User: The target is a transcriptional regulator from Lichenibacterium sp. 6Y81, possibly just one domain of it.

Target sequence: MLTGTQLKAARALLGLQRSKLAERMCLPTLIIRLAESSDGECPVTVARARQIQGYLERQGIEFLPVGSEPAARLMVGAIGA

Starting minibinder: SDEEERELRELIPELIEMLRNNDDPRRVRAYAIFLISYMEEDGGSPSRLAPLLREVSRVPNELAEEIARLIRRVLEEID

Co-folded model of the target and the binder:
Amino acid sequence: MLTGTQLKAARALLGLQRSKLAERMCLPTLIIRLAESSDGECPVTVARARQIQGYLERQGIEFLPVGSEPAARLMVGAIGA
Amino acid sequence: SDEEERELRELIPELIEMLRNNDDPRRVRAYAIFLISYMEEDGGSPSRLAPLLREVSRVPNELAEEIARLIRRVLEEID
């Protein structure tokens, strides 16, 4: 399950503010604020967490296992192949 | 703001669905606490919290009862 730590790390890697990520995903900014309100599992539905995770993966983010440092990284040349 | 209130109206049904689906209690509590804090922000509004309490009270499980008690405590503090 996507965590708030993973989401924050992914957003930082993309250089996006919460409002900008929400805009790109066509989601309310309040949903992103909620998702980041816990460092553990995002306090949203499973479907919502998968939606956010999937979008970020399509932008080139690789999420590492929960508890990893870093929590996420940018993939090099992997997506679209 | 009016946009945030519209967004808030989308979040209440989502919390209710999480409660009905017996979602992870930690996630449900964090969601509920976020909503309650947001609704109570700067002046608090019983008009926002009372509908939330009503909807949560309709869900027959222990976690919903816990969240309903929390909302009632918050409503009492506004009074």

How does this design sit?

Advisor: All structures and binding effects here are computed, not measured. On binder helix 1, Glu7 and Leu11 meet target Leu30, Glu14 pairs with target Arg48, and Met18 rests on target Val44 and Thr45. On helix 2, Arg27, Ala30 and Tyr31 cover the target loop around Pro43, while Phe34 and Tyr38 lie against the target helix bearing Leu30. This is our initial baseline.

User: Is the interaction likely to be reinforced by mutating binder leucine 63 to glutamate?

Advisor: No, it is likely left as is. This helix 4 position makes no lasting target contact with either side chain. The baseline stays.

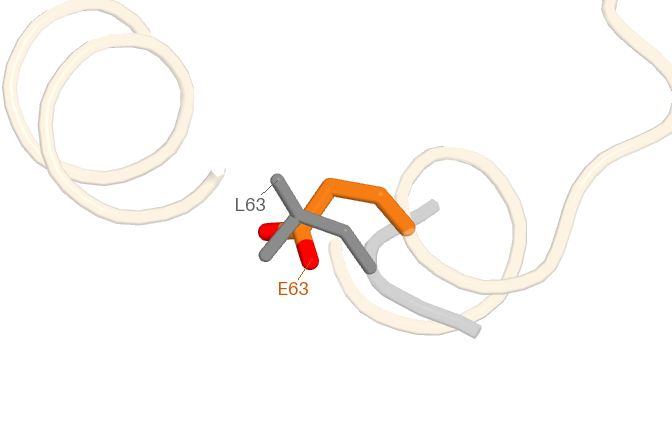
Leucine 63 to glutamate, with no target residue nearby; close-ups show old side chains gray, new ones orange and target residues blue. Throughout, dashed lines are the polar contacts of just the one model drawn; the description keeps to bonds found in a majority of the models.

User: Is glutamate 14 to aspartate an improvement over the baseline?

Advisor: Yes, a predicted improvement, and it becomes the baseline. Asp14 keeps the salt bridge to target Arg48 and still touches Thr45, though the hydrogen bond to Thr45 goes. A shorter acid may hold its charge in place with less flexibility.

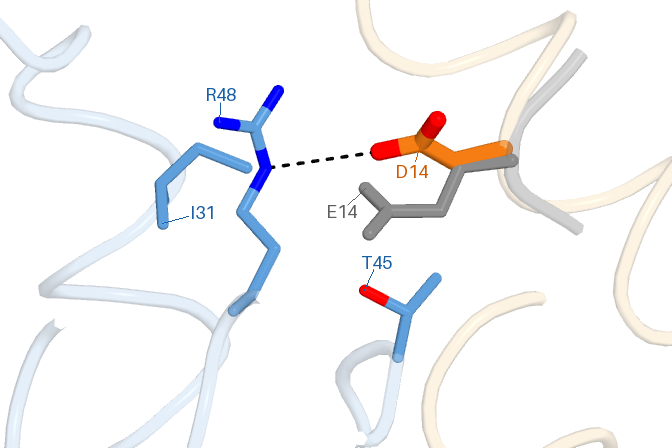
Glutamate 14 to aspartate, with target Ile31, Thr45 and Arg48.

User: Are methionine 18 to valine, tyrosine 31 to leucine and phenylalanine 34 to leucine favourable together?

Advisor: Strongly unfavourable, by prediction, with no reliable pose. In the baseline, Met18 covers target Val44 and Thr45, Tyr31 covers Leu34 and Val44, and Phe34 spans Leu30, Arg33, Leu34 and Ser37. Shrinking all three probably leaves gaps.

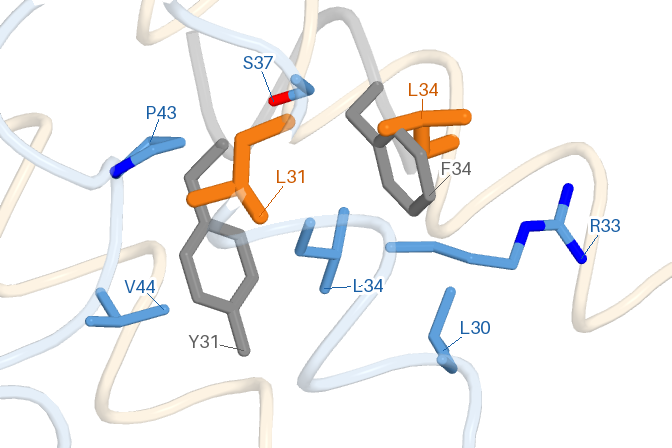
Phenylalanine 34 and tyrosine 31 to leucine, with target Leu30, Arg33, Leu34 and Val44.

User: Judge glutamate 7 to arginine: does binding drop?

Advisor: Yes, predicted binding drops sharply, and the binder's placement becomes uncertain. Glu7 lies against target Pro28 and Leu30, near the start of a helix, where exposed backbone amides tend to suit a positive charge poorly. That may explain the loss.

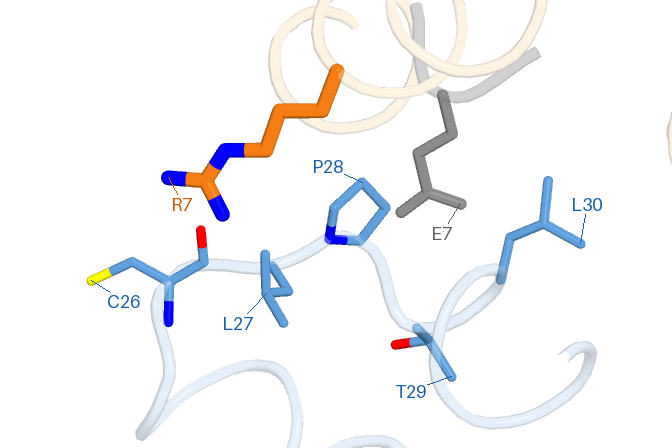
Glutamate 7 to arginine, with target Pro28, Thr29 and Leu30.

User: Would leucine 11 to phenylalanine, alanine 30 to glutamate and tyrosine 31 to glutamate leave it binding any differently?

Advisor: Yes, far more weakly in the model, with no dependable arrangement. Leu11 normally meets target Leu30 and Ile31, Ala30 meets Pro43, and Tyr31 meets Leu34 and Val44. Crowding or buried charge on this nonpolar surface could be responsible.

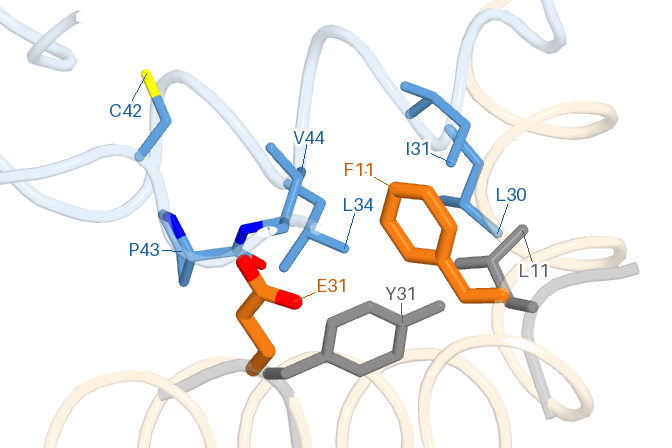
Tyrosine 31 to glutamate and leucine 11 to phenylalanine, overlaid on the baseline pose, with target Leu30, Leu34 and Val44.

User: After aspartate 24 to glutamine, tyrosine 31 to tryptophan and tyrosine 38 to phenylalanine, does it bind more or less avidly?

Advisor: Much less avidly, the prediction suggests, and no clear pose emerges. Removing Asp24's charge near target Glu41 should ease repulsion, and Phe38 retains a ring that could meet target Leu30. Bulky Trp31 beside target Leu34 is a plausible culprit, but it isn't tested alone.

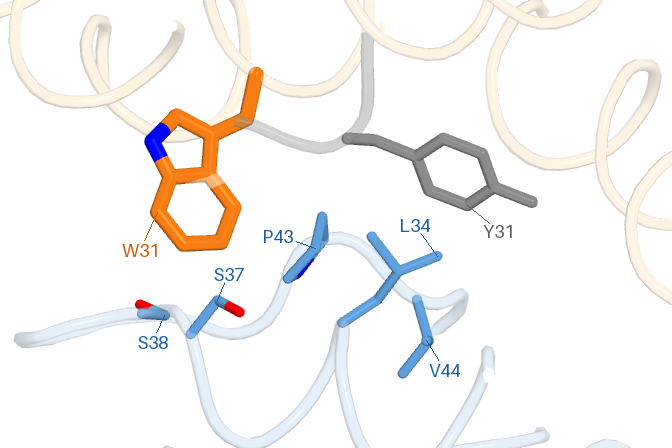
Tyrosine 31 to tryptophan, with target Leu34, Pro43 and Val44.

User: Is the interaction likely to be reinforced by glutamate 7 to glutamine, asparagine 22 to arginine and glutamate 76 to alanine?

Advisor: Yes, likely reinforced, and all three enter the baseline. Gln7 stays against target Pro28 and Leu30 and restores a hydrogen bond to Leu30's backbone seen in the starting design. Positions 22, in a loop, and 76, on helix 4, make no steady contact, though they shift overall charge, so the credit can't be divided.

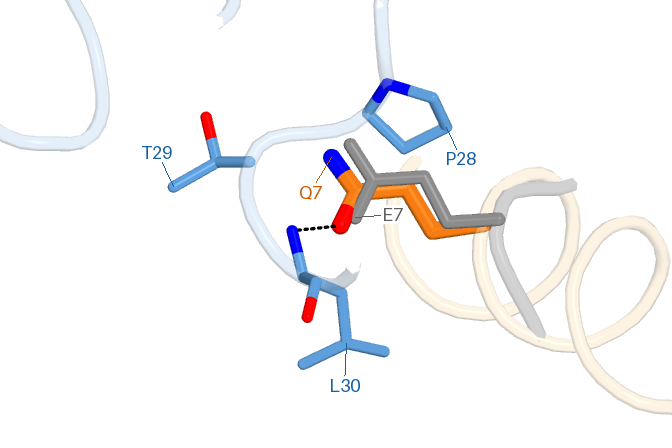
Glutamate 7 to glutamine, with target Pro28, Thr29 and Leu30.

User: Is leucine 8 to isoleucine, with glutamate 17 to alanine and methionine 18 to glutamate, an improvement?

Advisor: No, it's a large predicted step backward, without a trustworthy pose. Baseline Leu8 touches target Leu30, and Glu17 only grazes Thr45. Putting a charge where Met18 covers target Val44 may be the costliest change.

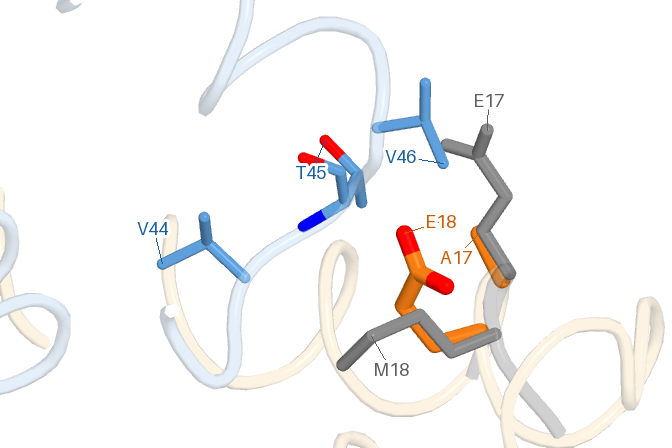
Methionine 18 to glutamate and glutamate 17 to alanine, overlaid on the baseline pose, with target Val44 and Thr45.

User: State whether glutamate 10 to glycine, glutamate 17 to tryptophan and aspartate 24 to glutamate are favourable together.

Advisor: Very unfavourable, as modelled, and the docking becomes unclear. Glycine removes the side chain touching target Pro28 and may loosen helix 1. Tryptophan adds bulk near target Thr45, and Glu24 keeps a negative charge that could repel target Glu41. Any could contribute.

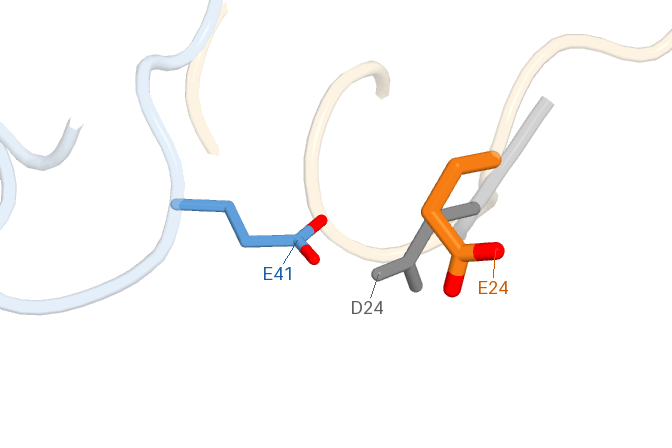
Aspartate 24 to glutamate, with target Glu41.

User: Judge glutamine 7 to tryptophan: does binding drop?

Advisor: Yes, predicted binding drops. Trp7 still touches target Pro28 but loses the packing and backbone hydrogen bond with Leu30. Binder Glu10 also leaves Pro28. The large ring seems unable to fit as the slender amide does.

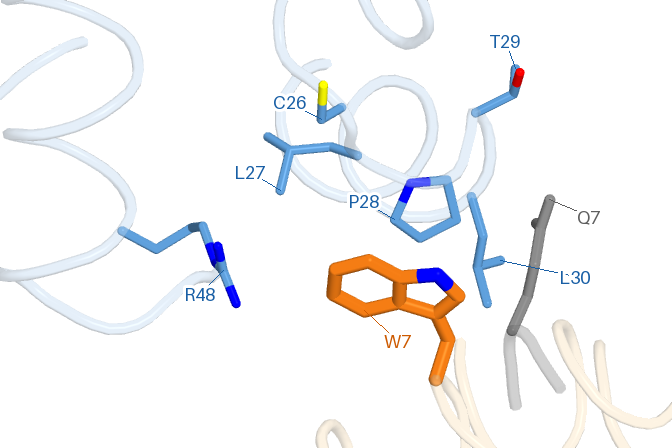
Glutamine 7 to tryptophan, with target Pro28 and Leu30.

User: Would aspartate 14 to leucine leave it binding any differently?

Advisor: Yes, it is expected to bind far more weakly, with no convincing pose. Asp14 touches target Thr45 and pairs with Arg48. Leucine is similar in shape but uncharged, which suggests the acid matters.

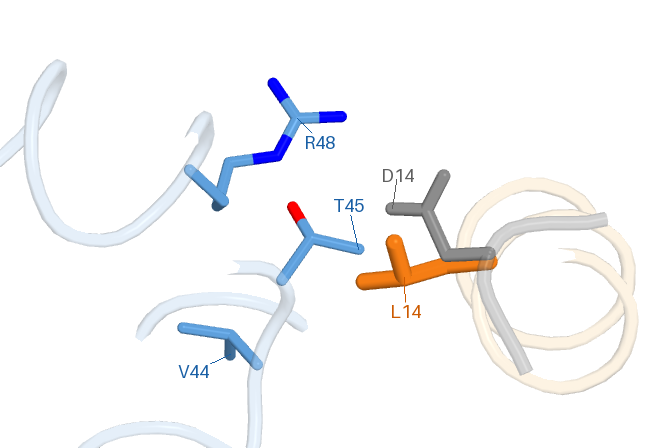
Aspartate 14 to leucine, overlaid on the baseline pose, with target Thr45 and Arg48.

User: After glutamine 7 to asparagine, methionine 18 to serine and phenylalanine 34 to leucine, is binding more or less avid?

Advisor: Far less avid, it seems from the model, which finds no firm placement. All three shrink, so they may fall short of their target partners: Leu30's backbone for position 7, Val44 and Thr45 for 18, and the Leu30 to Ser37 stretch for 34.

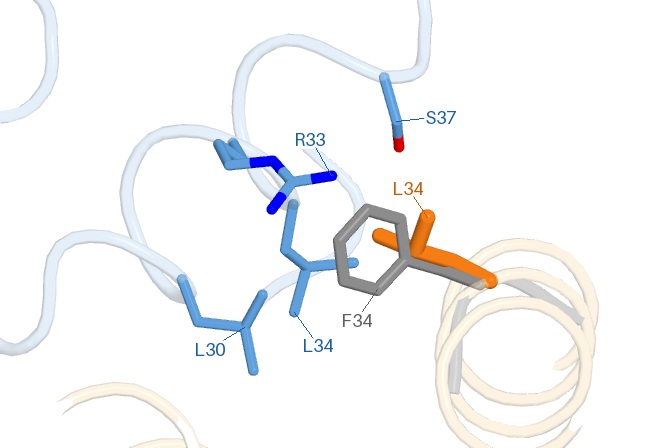
Phenylalanine 34 to leucine, overlaid on the baseline pose, with target Leu30, Arg33, Leu34 and Ser37.

User: Is the interaction likely to be reinforced by aspartate 14 to asparagine, arginine 27 to lysine and phenylalanine 34 to tyrosine?

Advisor: No, it is likely badly undermined, with no settled pose. Asparagine lacks the charge for target Arg48. Lysine may not reproduce Arg27's salt bridge to target Glu41 and hydrogen bond to Val44's backbone, and Tyr34 adds a hydroxyl where Phe34 lies against the target helix. Their effects can't be separated.

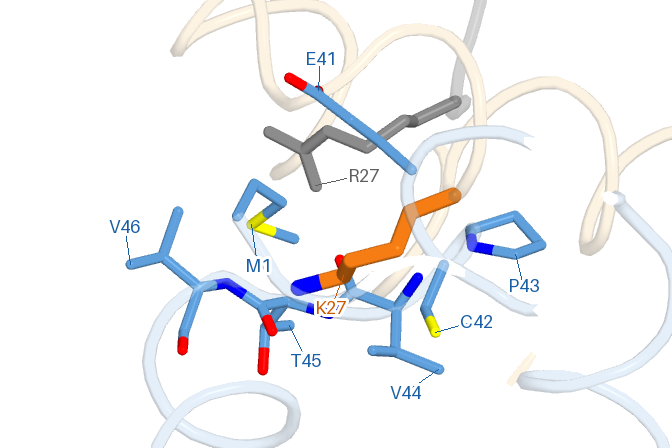
Arginine 27 to lysine, overlaid on the baseline pose, with target Glu41, Pro43 and Val44.

User: Is methionine 18 to tyrosine an improvement?

Advisor: No, the prediction is a big step backward, with the binder's position in doubt. Flexible Met18 can mould to target Val44 and Thr45, as a rigid ring probably cannot. That also fits the losses with valine, glutamate and serine, although those come with other mutations.

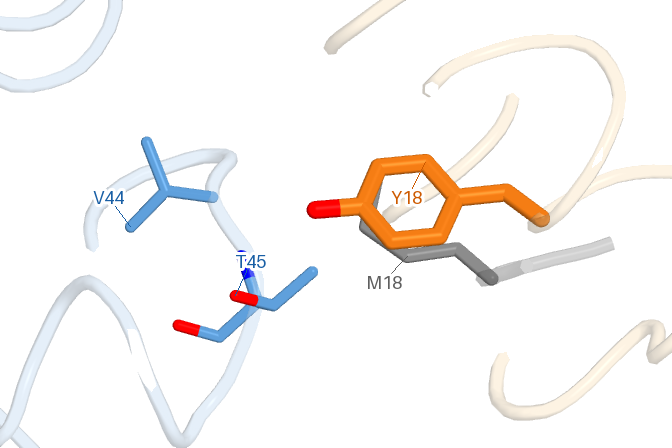
Methionine 18 to tyrosine, with target Val44 and Thr45.

User: Are glutamine 7 to histidine, leucine 11 to methionine and glutamate 17 to asparagine favourable together?

Advisor: Highly unfavourable, by prediction, leaving no credible pose. Histidine may miss Gln7's hydrogen bond to target Leu30, methionine reshapes the packing against Leu30 and Ile31, and position 17 only brushes Thr45. The contacts don't single out a cause.

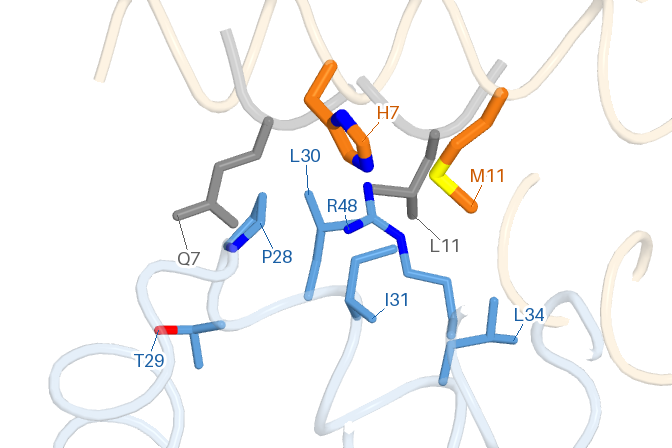
Glutamine 7 to histidine and leucine 11 to methionine, with target Pro28, Leu30 and Ile31.

User: Judge isoleucine 16 to valine, tyrosine 31 to histidine and tyrosine 38 to glutamate: does binding drop?

Advisor: No, predicted binding climbs greatly, and all three join the baseline. His31 keeps target Leu34 and trades Val44 for Pro43, hydrogen-bonding to its backbone. Glu38 still touches target Leu30 and turns Tyr38's simple contact with Arg33 into a salt bridge. Binder Leu11 gains target Leu34, Glu10 leaves Pro28, and position 16 stays out of contact. The new polar pairings plausibly explain the gain, though neither is isolated.

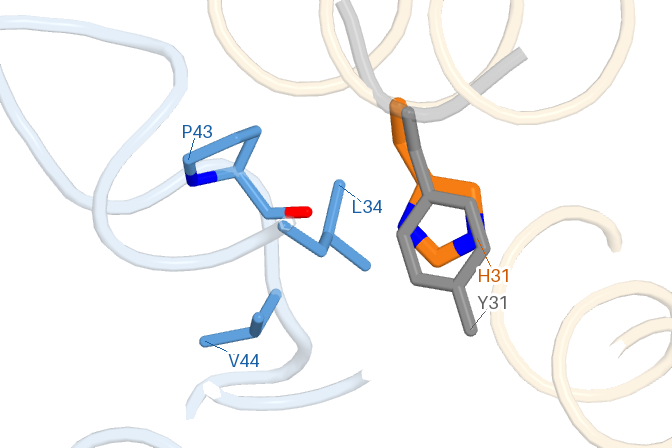
Tyrosine 31 to histidine, with target Leu34, Pro43 and Val44.

User: Would leucine 11 to glycine, aspartate 23 to glutamine and glutamate 38 to valine leave it binding any differently?

Advisor: Yes, far more weakly as computed, with no reliable pose. Glycine strips away the side chain against target Leu30 and Leu34, and valine cannot form a salt bridge with Arg33. Either could hurt. Loop residue Asp23 has no regular target contact to lose.

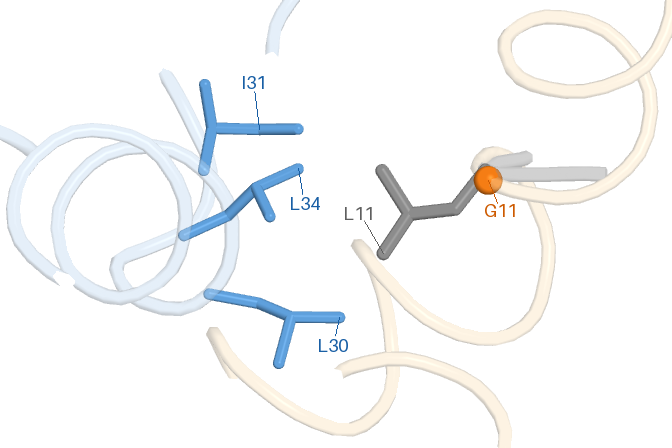
Leucine 11 to glycine, overlaid on the baseline pose, with target Leu30, Ile31 and Leu34.

User: After glutamate 40 to lysine, leucine 52 to alanine and asparagine 61 to serine, does it bind more or less avidly?

Advisor: Much less avidly, according to the prediction. None holds a target contact before or after. Binder Leu11 loses target Leu34 and Glu17 gains Thr45, which hardly explains so large a fall. Ala52, on helix 3, might weaken the binder's own fold.

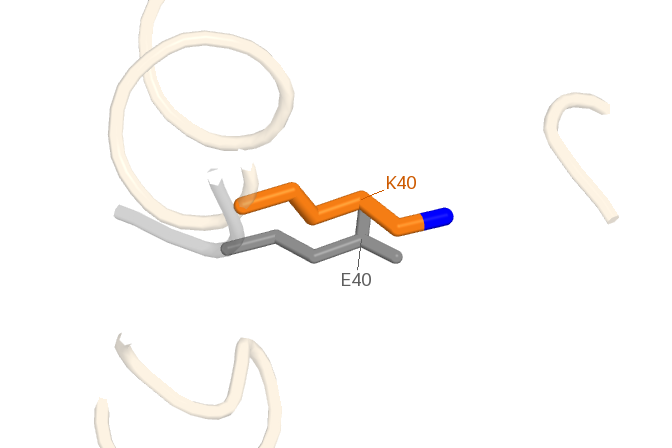
Glutamate 40 to lysine, with no target residue close enough to draw.

User: Which design is best overall?

Advisor: The baseline carrying Gln7, Asp14, Val16, Arg22, His31, Glu38 and Ala76. Its predicted binding is far better than the starting design's, and its interface is modelled with confidence.

Final sequence: SDEEERQLRELIPDLVEMLRNRDDPRRVRAHAIFLISEMEEDGGSPSRLAPLLREVSRVPNELAEEIARLIRRVLAEID

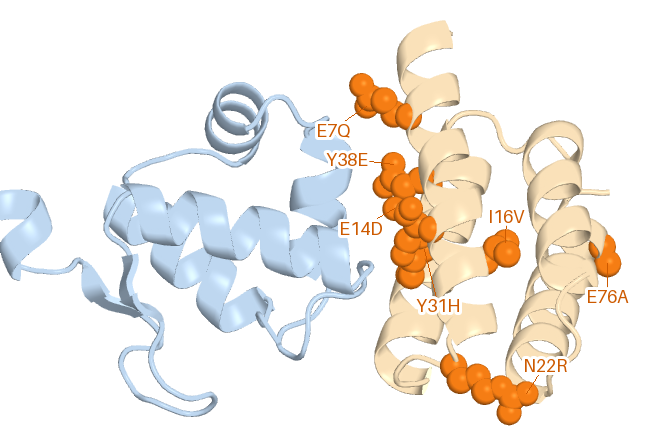
The final complex, target pale blue and binder pale orange, with side chains that differ from the start as orange spheres.

User: What does this target want from a binder?

Advisor: The predictions favor nonpolar packing edged by well-placed polar groups. Binder Leu8, Leu11 and Phe34 cover the patch around target Leu30 and Leu34, flexible Met18 fits Val44 and Thr45, and small Ala30 meets Pro43. Arg27 and His31 hydrogen-bond to that target loop's backbone, while Arg27 pairs with target Glu41 and Glu38 with target Arg33.

They also favor a slender polar side chain at 7 and a short acid at 14, although the final model retains their packing without Gln7's hydrogen bond or Asp14's salt bridge.

They disfavor arginine or tryptophan at 7, leucine at 14 and tyrosine at 18. Less certainly, since the mutations come in groups, they argue against shrinking Leu11, Met18 or Phe34, placing acids on the nonpolar patch, or assuming that positions away from the interface are free to change.